User: The target is a UrcA family protein from Gluconobacter: MIRFSTLLLCALSTASLALPLQAADAAPTGIGTSSTEIDLSSLDLTATRDWTIANQKIARASHAVCQKLIQDNWLPDTEAADCEQDAFSRAHEDLYALRDQQRTLHQSGHQNGHVLLALSAGK
The starting nanobody, numbered sequentially, is: QVQLQESGGGLVQAGGSLRLSCAASGSILGGVFVTWYRQAPGKQREWVATMFIDGGDDYASSVEGRFTLSRDNAKNTVYLQMNSLKPEDTAVYYCNLDTFAGDYWGQGTQVTVSS

This is the structural model for those sequences.
């Protein structure tokens, strides 16, 4: 790995890639993948304004993960729209499931907990 | 470089109907959802309804059952059918198109419902 050999001055590797299970920036799996986590903990998905914000967040995340694949040459830019639509559709279904969970919690008098939504693209 | 144009606003008597259109021009790559907002004079902008391009619809409780979203994919146009209009529906109506990269606003169309 070129980056772990480091700069000659420091003789330190850029060990930021020493752990192949790191999710952000690099997925050195031999298959191009990109992923991110979206923190929805501050949102009430049963409230219309927060529902819109959550959908904007997953739309922007879908764009970001697909642009990463294009930037890293795993995806031609002509396939960006299909990549984004596929990533959004999967996350959007998860978002509906989370909203249903929050409706149930609100009816039982519970507050929402820590909410992370995973969003990924690639093979 | 997406431009939105709302149309179909106007003056109508209470109980009447109008259909608003939100047409996108220019390149629309990856449109995700369209939201209608409205703003009456002196009030904050209010959410009305959202159509997801993959088929889900959501409505504000004040318009549910009276307003219906639809889309013509060939024309890149979203419609808001407004039935049983009330004076409190009087506002400037705006559409917002959310894409994967950002969102775009139209200029608005006036709806006036007289009693």
């Amino acid at each position: 790995m070129i980056r772990f050999s480091t700069l000659l001055l420091c003789a330190l590797s850029t060990a930021s890639l020493a752990l192949p299970l790191q999710a952000a920036d690099a997925a050195p799996t031999g298959i191009g993948t990109s992923s991110t986590e979206i923190d929805l903990s501050s949102l009430d998905l049963t409230a219309t304004r927060d529902w819109t914000i959550a959908n904007q967040k997953i739309a922007r995340a879908s764009h970001a993960v697909c642009q990463k694949l294009i930037q890293d040459n795993w995806l031609p830019d002509t396939e960006a729209a299909d990549c984004e639509q596929d990533a959004f559709s999967r996350a959007h279904e998860d978002l509906y499931a989370l909203r249903d969970q929050q409706r149930t919690l609100h009816q039982s008098g519970h507050q929402n907990g820590h909410v992370l939504l995973a969003l990924s693209a690639g093979k | 470089q997406v431009q939105l144009q709302e149309s179909g606003g106007g003056l109508v008597q209470a109980g009447g109907s109008l259909r608003l259109s939100c047409a996108a021009s220019g390149s629309i790559l990856g449109g995700v959802f369209v939201t209608w907002y409205r703003q009456a004079p002196g009030k904050q902008r209010e959410w009305v309804a959202t159509m997801f391009i993959d088929g889900g619809d959501d409505y504000a409780s004040s318009v549910e059952g009276r307003f219906t979203l639809s889309r013509d994919n060939a024309k890149n146009t979203v419609y808001l059918q407004m039935n049983s209009l009330k004076p409190e529906d009087t506002a400037v109506y705006y559409c917002n198109l959310d894409t994967f990269a950002g969102d775009y606003w139209g200029q608005g169309t006036q709806v006036t419902v007289s009693s």

Expert: All structures and binding effects discussed here are computed predictions, not measurements.

User: What does p.Asp54Asn + p.Asp103Glu do to the binder?

Expert: It is predicted to be harmless, with no clear gain, so the starting design remains the incumbent. In CDR2, Asn54 keeps the aspartate's hydrogen bond to target His92, suggesting that this contact needs no charge. CDR3 residue 103 only grazes the target either way.

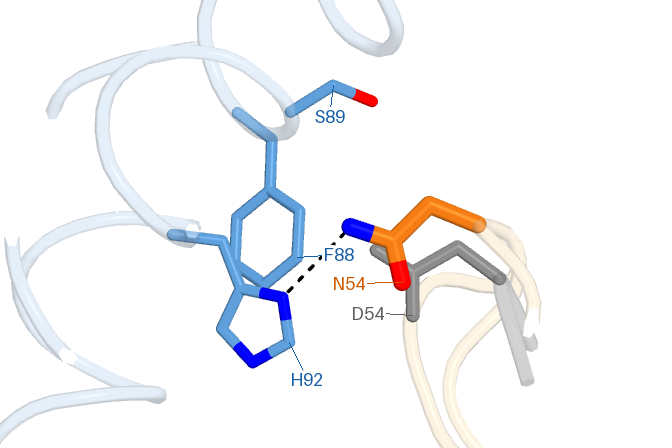
p.Asp54Asn near target Phe88, Ser89 and His92, with the old side chain gray, the new orange and target residues blue. Throughout, dashed lines are the polar contacts of just the one model drawn; only those that persist from model to model count as bonds in the text.

User: And p.Phe33Gln + p.Phe100Ile?

Expert: Predicted binding is much weaker. In the incumbent, CDR1's Phe33 rests on target Asn55 and Gln56, while CDR3's Phe100 lies against Ala59, Ser62, His63, Glu84, Gln85 and Phe88. The mutant has no reliable pose. Losing broad aromatic surfaces may be why, though either edit could be responsible.

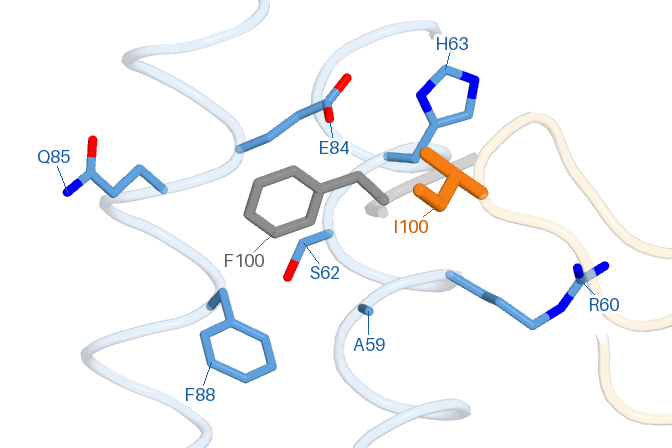
p.Phe100Ile among target Ala59, His63, Glu84 and Phe88.

User: How does p.Phe52Leu + p.Asp54Gln + p.Phe100Thr + p.Asp103Glu fare?

Expert: It comes out far behind in the prediction, with no dependable placement. CDR2's Phe52 normally touches target Asn55 and His92, the latter also Asp54's partner. Leucine offers less surface, and small, polar threonine probably cannot fill Phe100's space, but the edits' effects are inseparable.

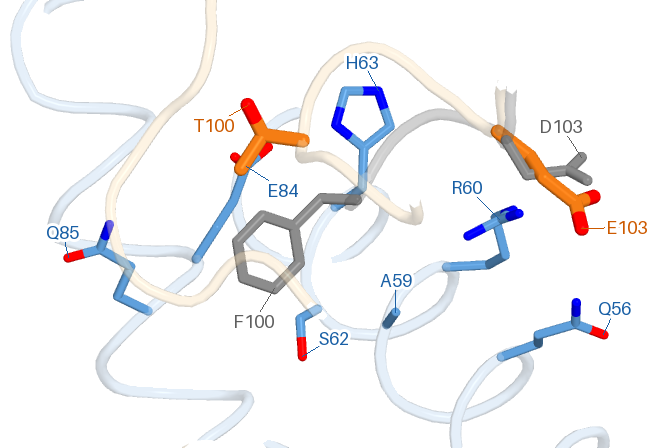
p.Phe100Thr + p.Asp103Glu overlaid on the incumbent's pose, near target Gln56, Arg60 and His63.

User: What about p.Asp58Arg?

Expert: That is a large predicted loss. CDR2's Asp58 accepts a hydrogen bond from target Trp51, which arginine cannot do, and the mutant's position becomes uncertain. A long, positive side chain may also be repelled by the target's nearby Arg99.

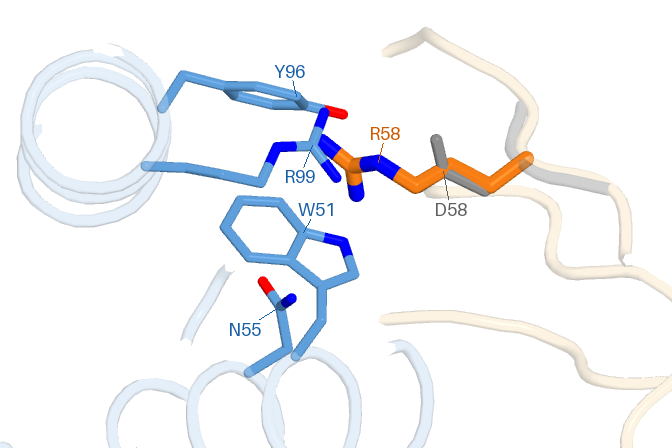
p.Asp58Arg overlaid on the incumbent's pose, near target Trp51, Tyr96 and Arg99.

User: What happens with p.Phe52Trp + p.Thr99Ala?

Expert: Predicted binding is about unchanged, and the incumbent stays. The larger Trp52 adds contacts with target Trp51 and Phe88 and a hydrogen bond to Tyr96, while binder Phe33 also reaches Phe88. However, CDR3 residue 99 loses its backbone hydrogen bond to target Arg60, and binder Asp58 and Asp98 lose theirs to Trp51 and Gln56. These changes may cancel.

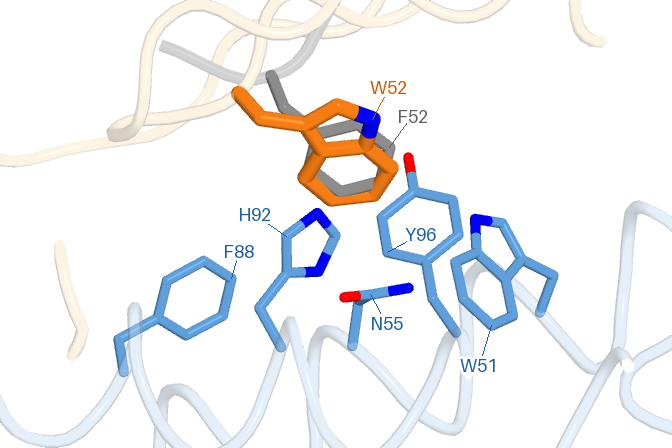
p.Phe52Trp among target Trp51, Phe88, His92 and Tyr96.

User: And p.Phe52Leu + p.Asp54Glu + p.Phe100Asn + p.Asp103Glu?

Expert: This is predicted to be very harmful. No convincing complex emerges. The binder again gives up two packing rings, and polar Asn100 seems a poor substitute against target Ala59 and Phe88. The glutamates cannot be judged separately.

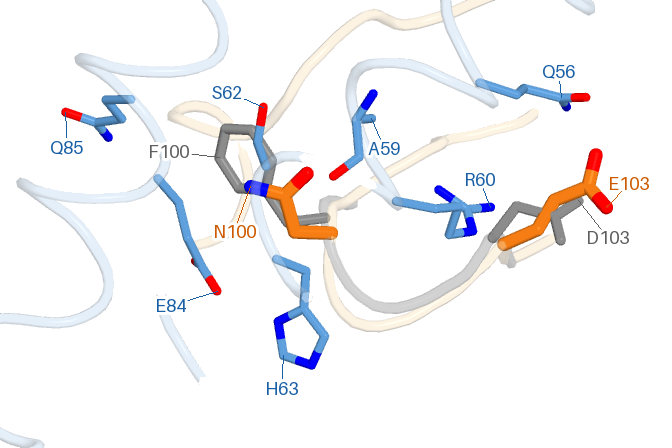
p.Phe100Asn + p.Asp103Glu overlaid on the incumbent's pose, near target Ala59, Arg60 and Glu84.

User: What does p.Val32Ala + p.Ala101Ser do?

Expert: It brings a large predicted gain and becomes the incumbent. In CDR1, Val32 touches target Ala59 and Phe88, whereas Ala32 touches only Phe88. CDR3's Ser101 retains the alanine's contact with target His63, which binder Phe100 loses. These contacts do not explain the gain; the smaller residue 32 might relieve crowding, but neither edit is isolated.

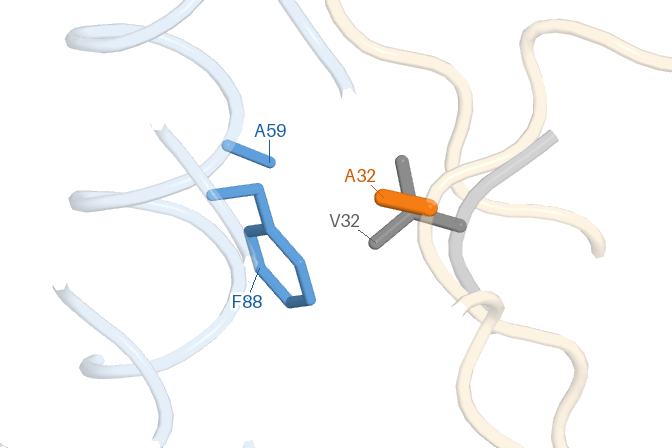
p.Val32Ala beside target Ala59 and Phe88.

User: And p.Ala32Tyr?

Expert: It is predicted to weaken binding greatly. Ala32 sits against target Phe88, and with tyrosine the binder finds no reliable pose. The space probably takes alanine or valine but not a bulky ring.

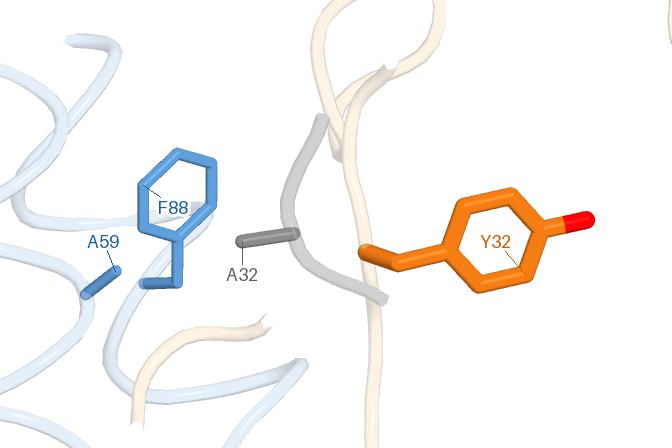
p.Ala32Tyr overlaid on the incumbent's pose, beside target Ala59 and Phe88.

User: How about p.Phe33Arg + p.Phe52Leu + p.Asp54Asn + p.Asp98Ser?

Expert: The mutant comes out far behind in the prediction, its placement unresolved. It removes both binder rings that touch target Asn55. Serine also cannot reproduce the salt bridge from CDR3's Asp98 to target Arg60. Asn54, tolerated earlier, is the least likely cause.

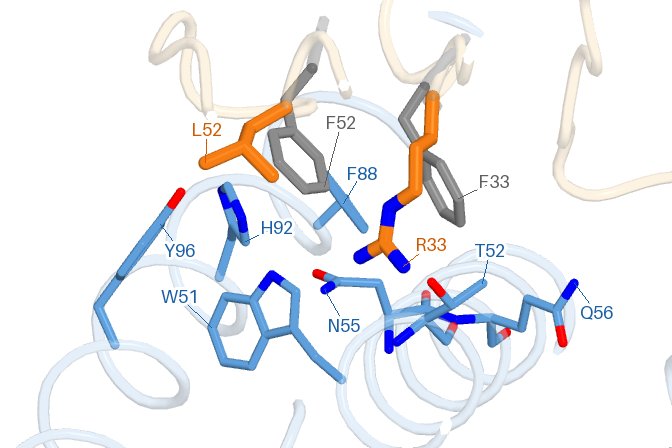
p.Phe33Arg + p.Phe52Leu overlaid on the incumbent's pose, near target Asn55, Gln56 and His92.

User: What does p.Asp98Met do?

Expert: Predicted binding is much weaker. Asp98 hydrogen-bonds to target Gln56 and pairs with Arg60. Flexible, uncharged methionine apparently offers too little in exchange, and no trustworthy pose results.

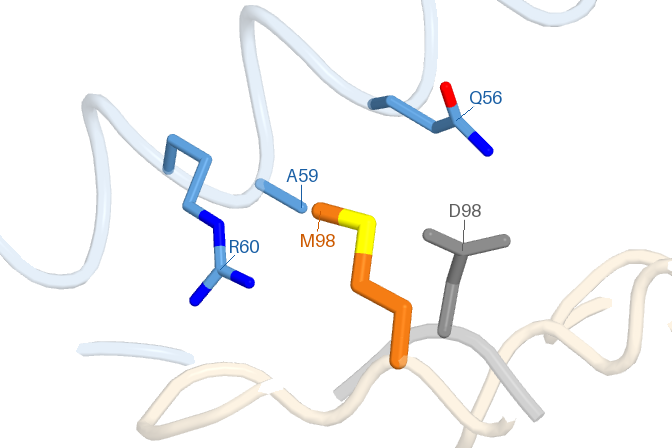
p.Asp98Met near target Gln56, Ala59 and Arg60.

User: And p.Asp58Leu + p.Asp103Gly?

Expert: The predicted loss is large. The incumbent's Asp58 hydrogen-bonds to both target Trp51 and Tyr96, while nonpolar Leu58 merely rests against Trp51. Binder residue 103 still just brushes target Arg60, so position 58 is the likelier cause, though glycine could loosen CDR3.

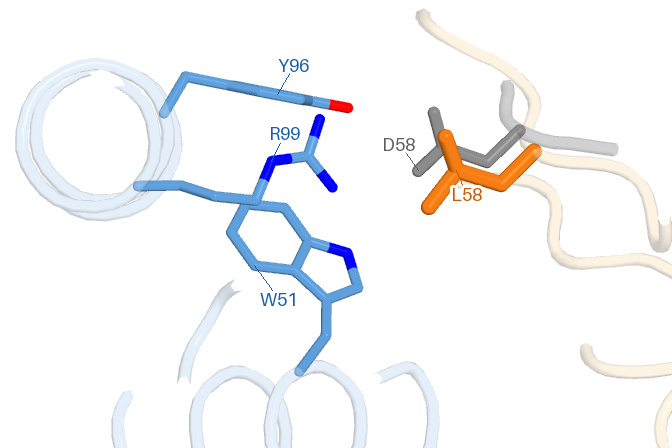
p.Asp58Leu near target Trp51, Tyr96 and Arg99.

User: What about p.Ile53Tyr + p.Thr99Val + p.Phe100Leu + p.Ser101Arg?

Expert: Together they are predicted to be very harmful, leaving no credible pose. CDR2's Ile53 fits against target Gln85 and Phe88, where tyrosine may be too large. In CDR3, Phe100 loses its ring, and a long, charged arginine replaces serine beside target His63. No single edit can be blamed.

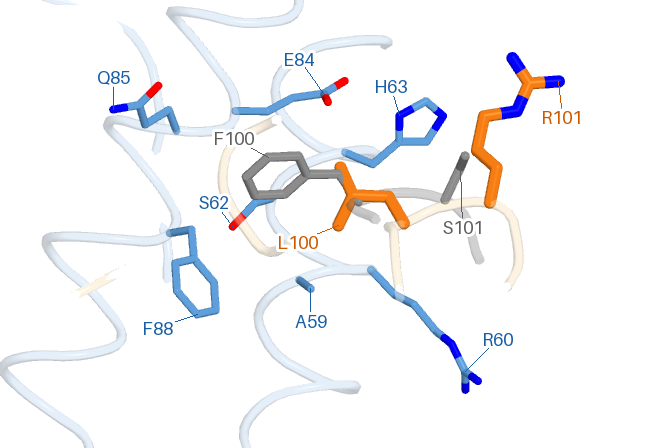
p.Phe100Leu + p.Ser101Arg near target Ser62, His63, Glu84 and Phe88.

User: And p.Asp98Phe?

Expert: It is predicted to strengthen binding and becomes the incumbent. Phe98 trades the hydrogen bond and salt bridge for packing against target Gln56, Ala59 and Arg60. The backbones of binder Phe100 and Gly102 also gain hydrogen bonds to Arg60. Given methionine's result, hydrophobicity alone seems insufficient; a flat, rigid ring may hold the arginine where the loop can reach it.

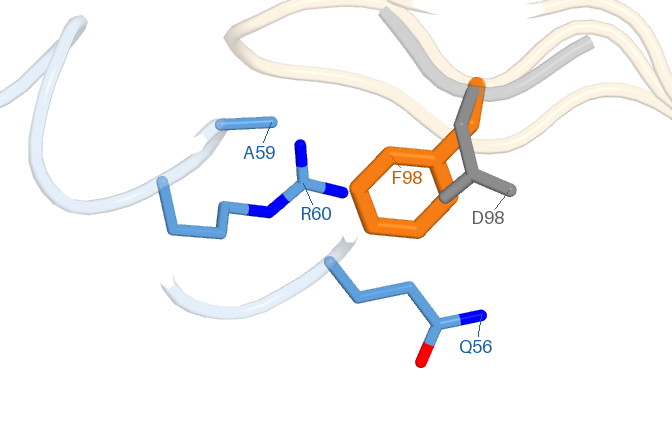
p.Asp98Phe near target Gln56, Ala59 and Arg60.

User: How does p.Asp54Ser + p.Phe98Arg + p.Phe100Val + p.Ser101Val fare?

Expert: It falls far behind in the prediction, without a dependable pose. Both CDR3 rings disappear, and Arg98 would put positive charge beside target Arg60. Ser54 may also be too short to reach target His92, and Val101 changes the surface facing His63. Any of these could contribute.

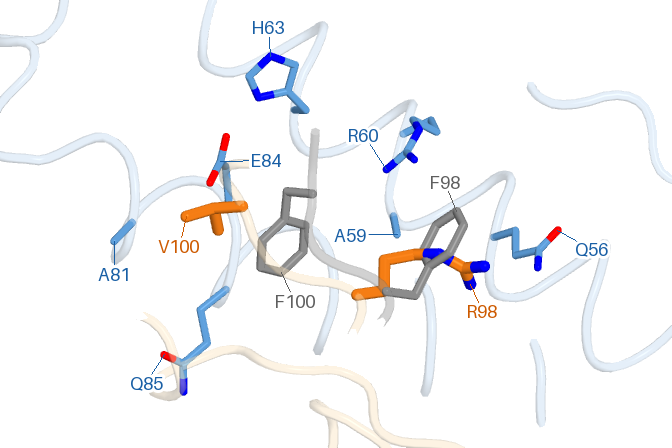
p.Phe100Val + p.Phe98Arg overlaid on the incumbent's pose, near target Gln56, Arg60 and Glu84.

User: What about p.Leu29Ala + p.Gly56Ile + p.Asp58Glu + p.Asp103Glu?

Expert: This is a predicted gain, and all four edits pass into the new incumbent. In CDR2, Ile56 packs against target His92 and Tyr96, where glycine made no lasting contact. The longer Glu58 keeps the aspartate's hydrogen bonds to target Trp51 and Tyr96 and its salt bridge to Arg99, while adding packing against both rings. Binder Asp54 loses its packing against His92, CDR1 residue 29 has no stable target contact, and residue 103 stays peripheral. The added CDR2 packing plausibly helps, but no edit is isolated.

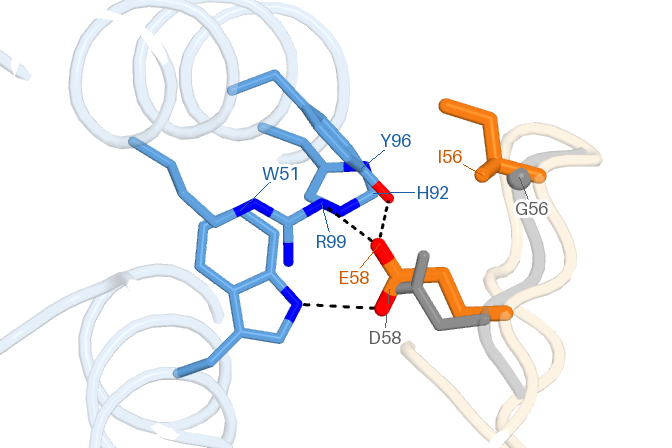
p.Asp58Glu + p.Gly56Ile near target Trp51, His92, Tyr96 and Arg99.

User: And p.Glu58Val + p.Ser101Asn?

Expert: Predicted binding is far weaker, and the pose becomes uncertain. Short, nonpolar valine cannot supply Glu58's hydrogen bonds or salt bridge. That fits the other mutants lacking an acid here, although Asn101, replacing serine beside target His63, may contribute.

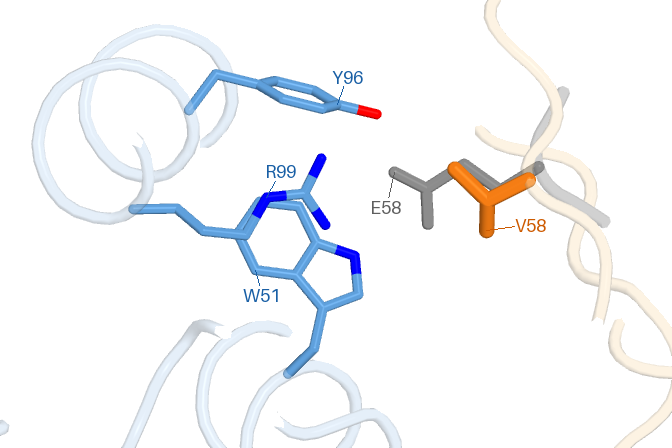
p.Glu58Val overlaid on the incumbent's pose, near target Trp51, Tyr96 and Arg99.

User: Which design is best overall, and what does this target want?

Expert: The best carries p.Leu29Ala + p.Val32Ala + p.Gly56Ile + p.Asp58Glu + p.Asp98Phe + p.Ala101Ser + p.Asp103Glu. It comes out far ahead of the start in the prediction, with a confidently modelled interface.

Its sequence is: QVQLQESGGGLVQAGGSLRLSCAASGSIAGGAFVTWYRQAPGKQREWVATMFIDGIDEYASSVEGRFTLSRDNAKNTVYLQMNSLKPEDTAVYYCNLFTFSGEYWGQGTQVTVSS

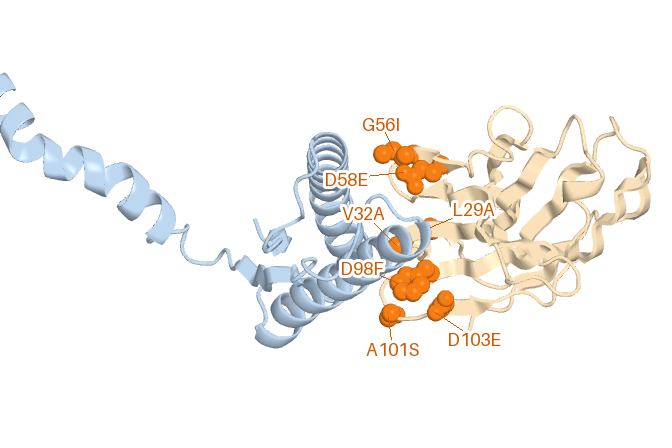
The final complex, with the target pale blue, the binder pale orange and side chains that differ from the start as orange spheres.

The predictions favor aromatic packing across the target's helices: binder Phe98 against Gln56, Ala59 and Arg60, Phe100 between Ala59 and Phe88, and Phe33 and Phe52 around Asn55. The CDR3 backbone supplies hydrogen bonds to target Arg60, and framework Trp47 rests on target Thr48.

In CDR2, they favor an acid at 58 facing target Trp51, Tyr96 and Arg99, and a hydrogen-bonding residue at 54 for His92. Isoleucines at 53 and 56 add nonpolar packing. Small side chains appear to suit binder positions 32 and 101.

The clearest things to avoid are tyrosine at 32, arginine at 58 and methionine at 98. Nonpolar residues at 58 and nonaromatic ones at 33, 52 or 100 also accompany large predicted losses, though always alongside other edits.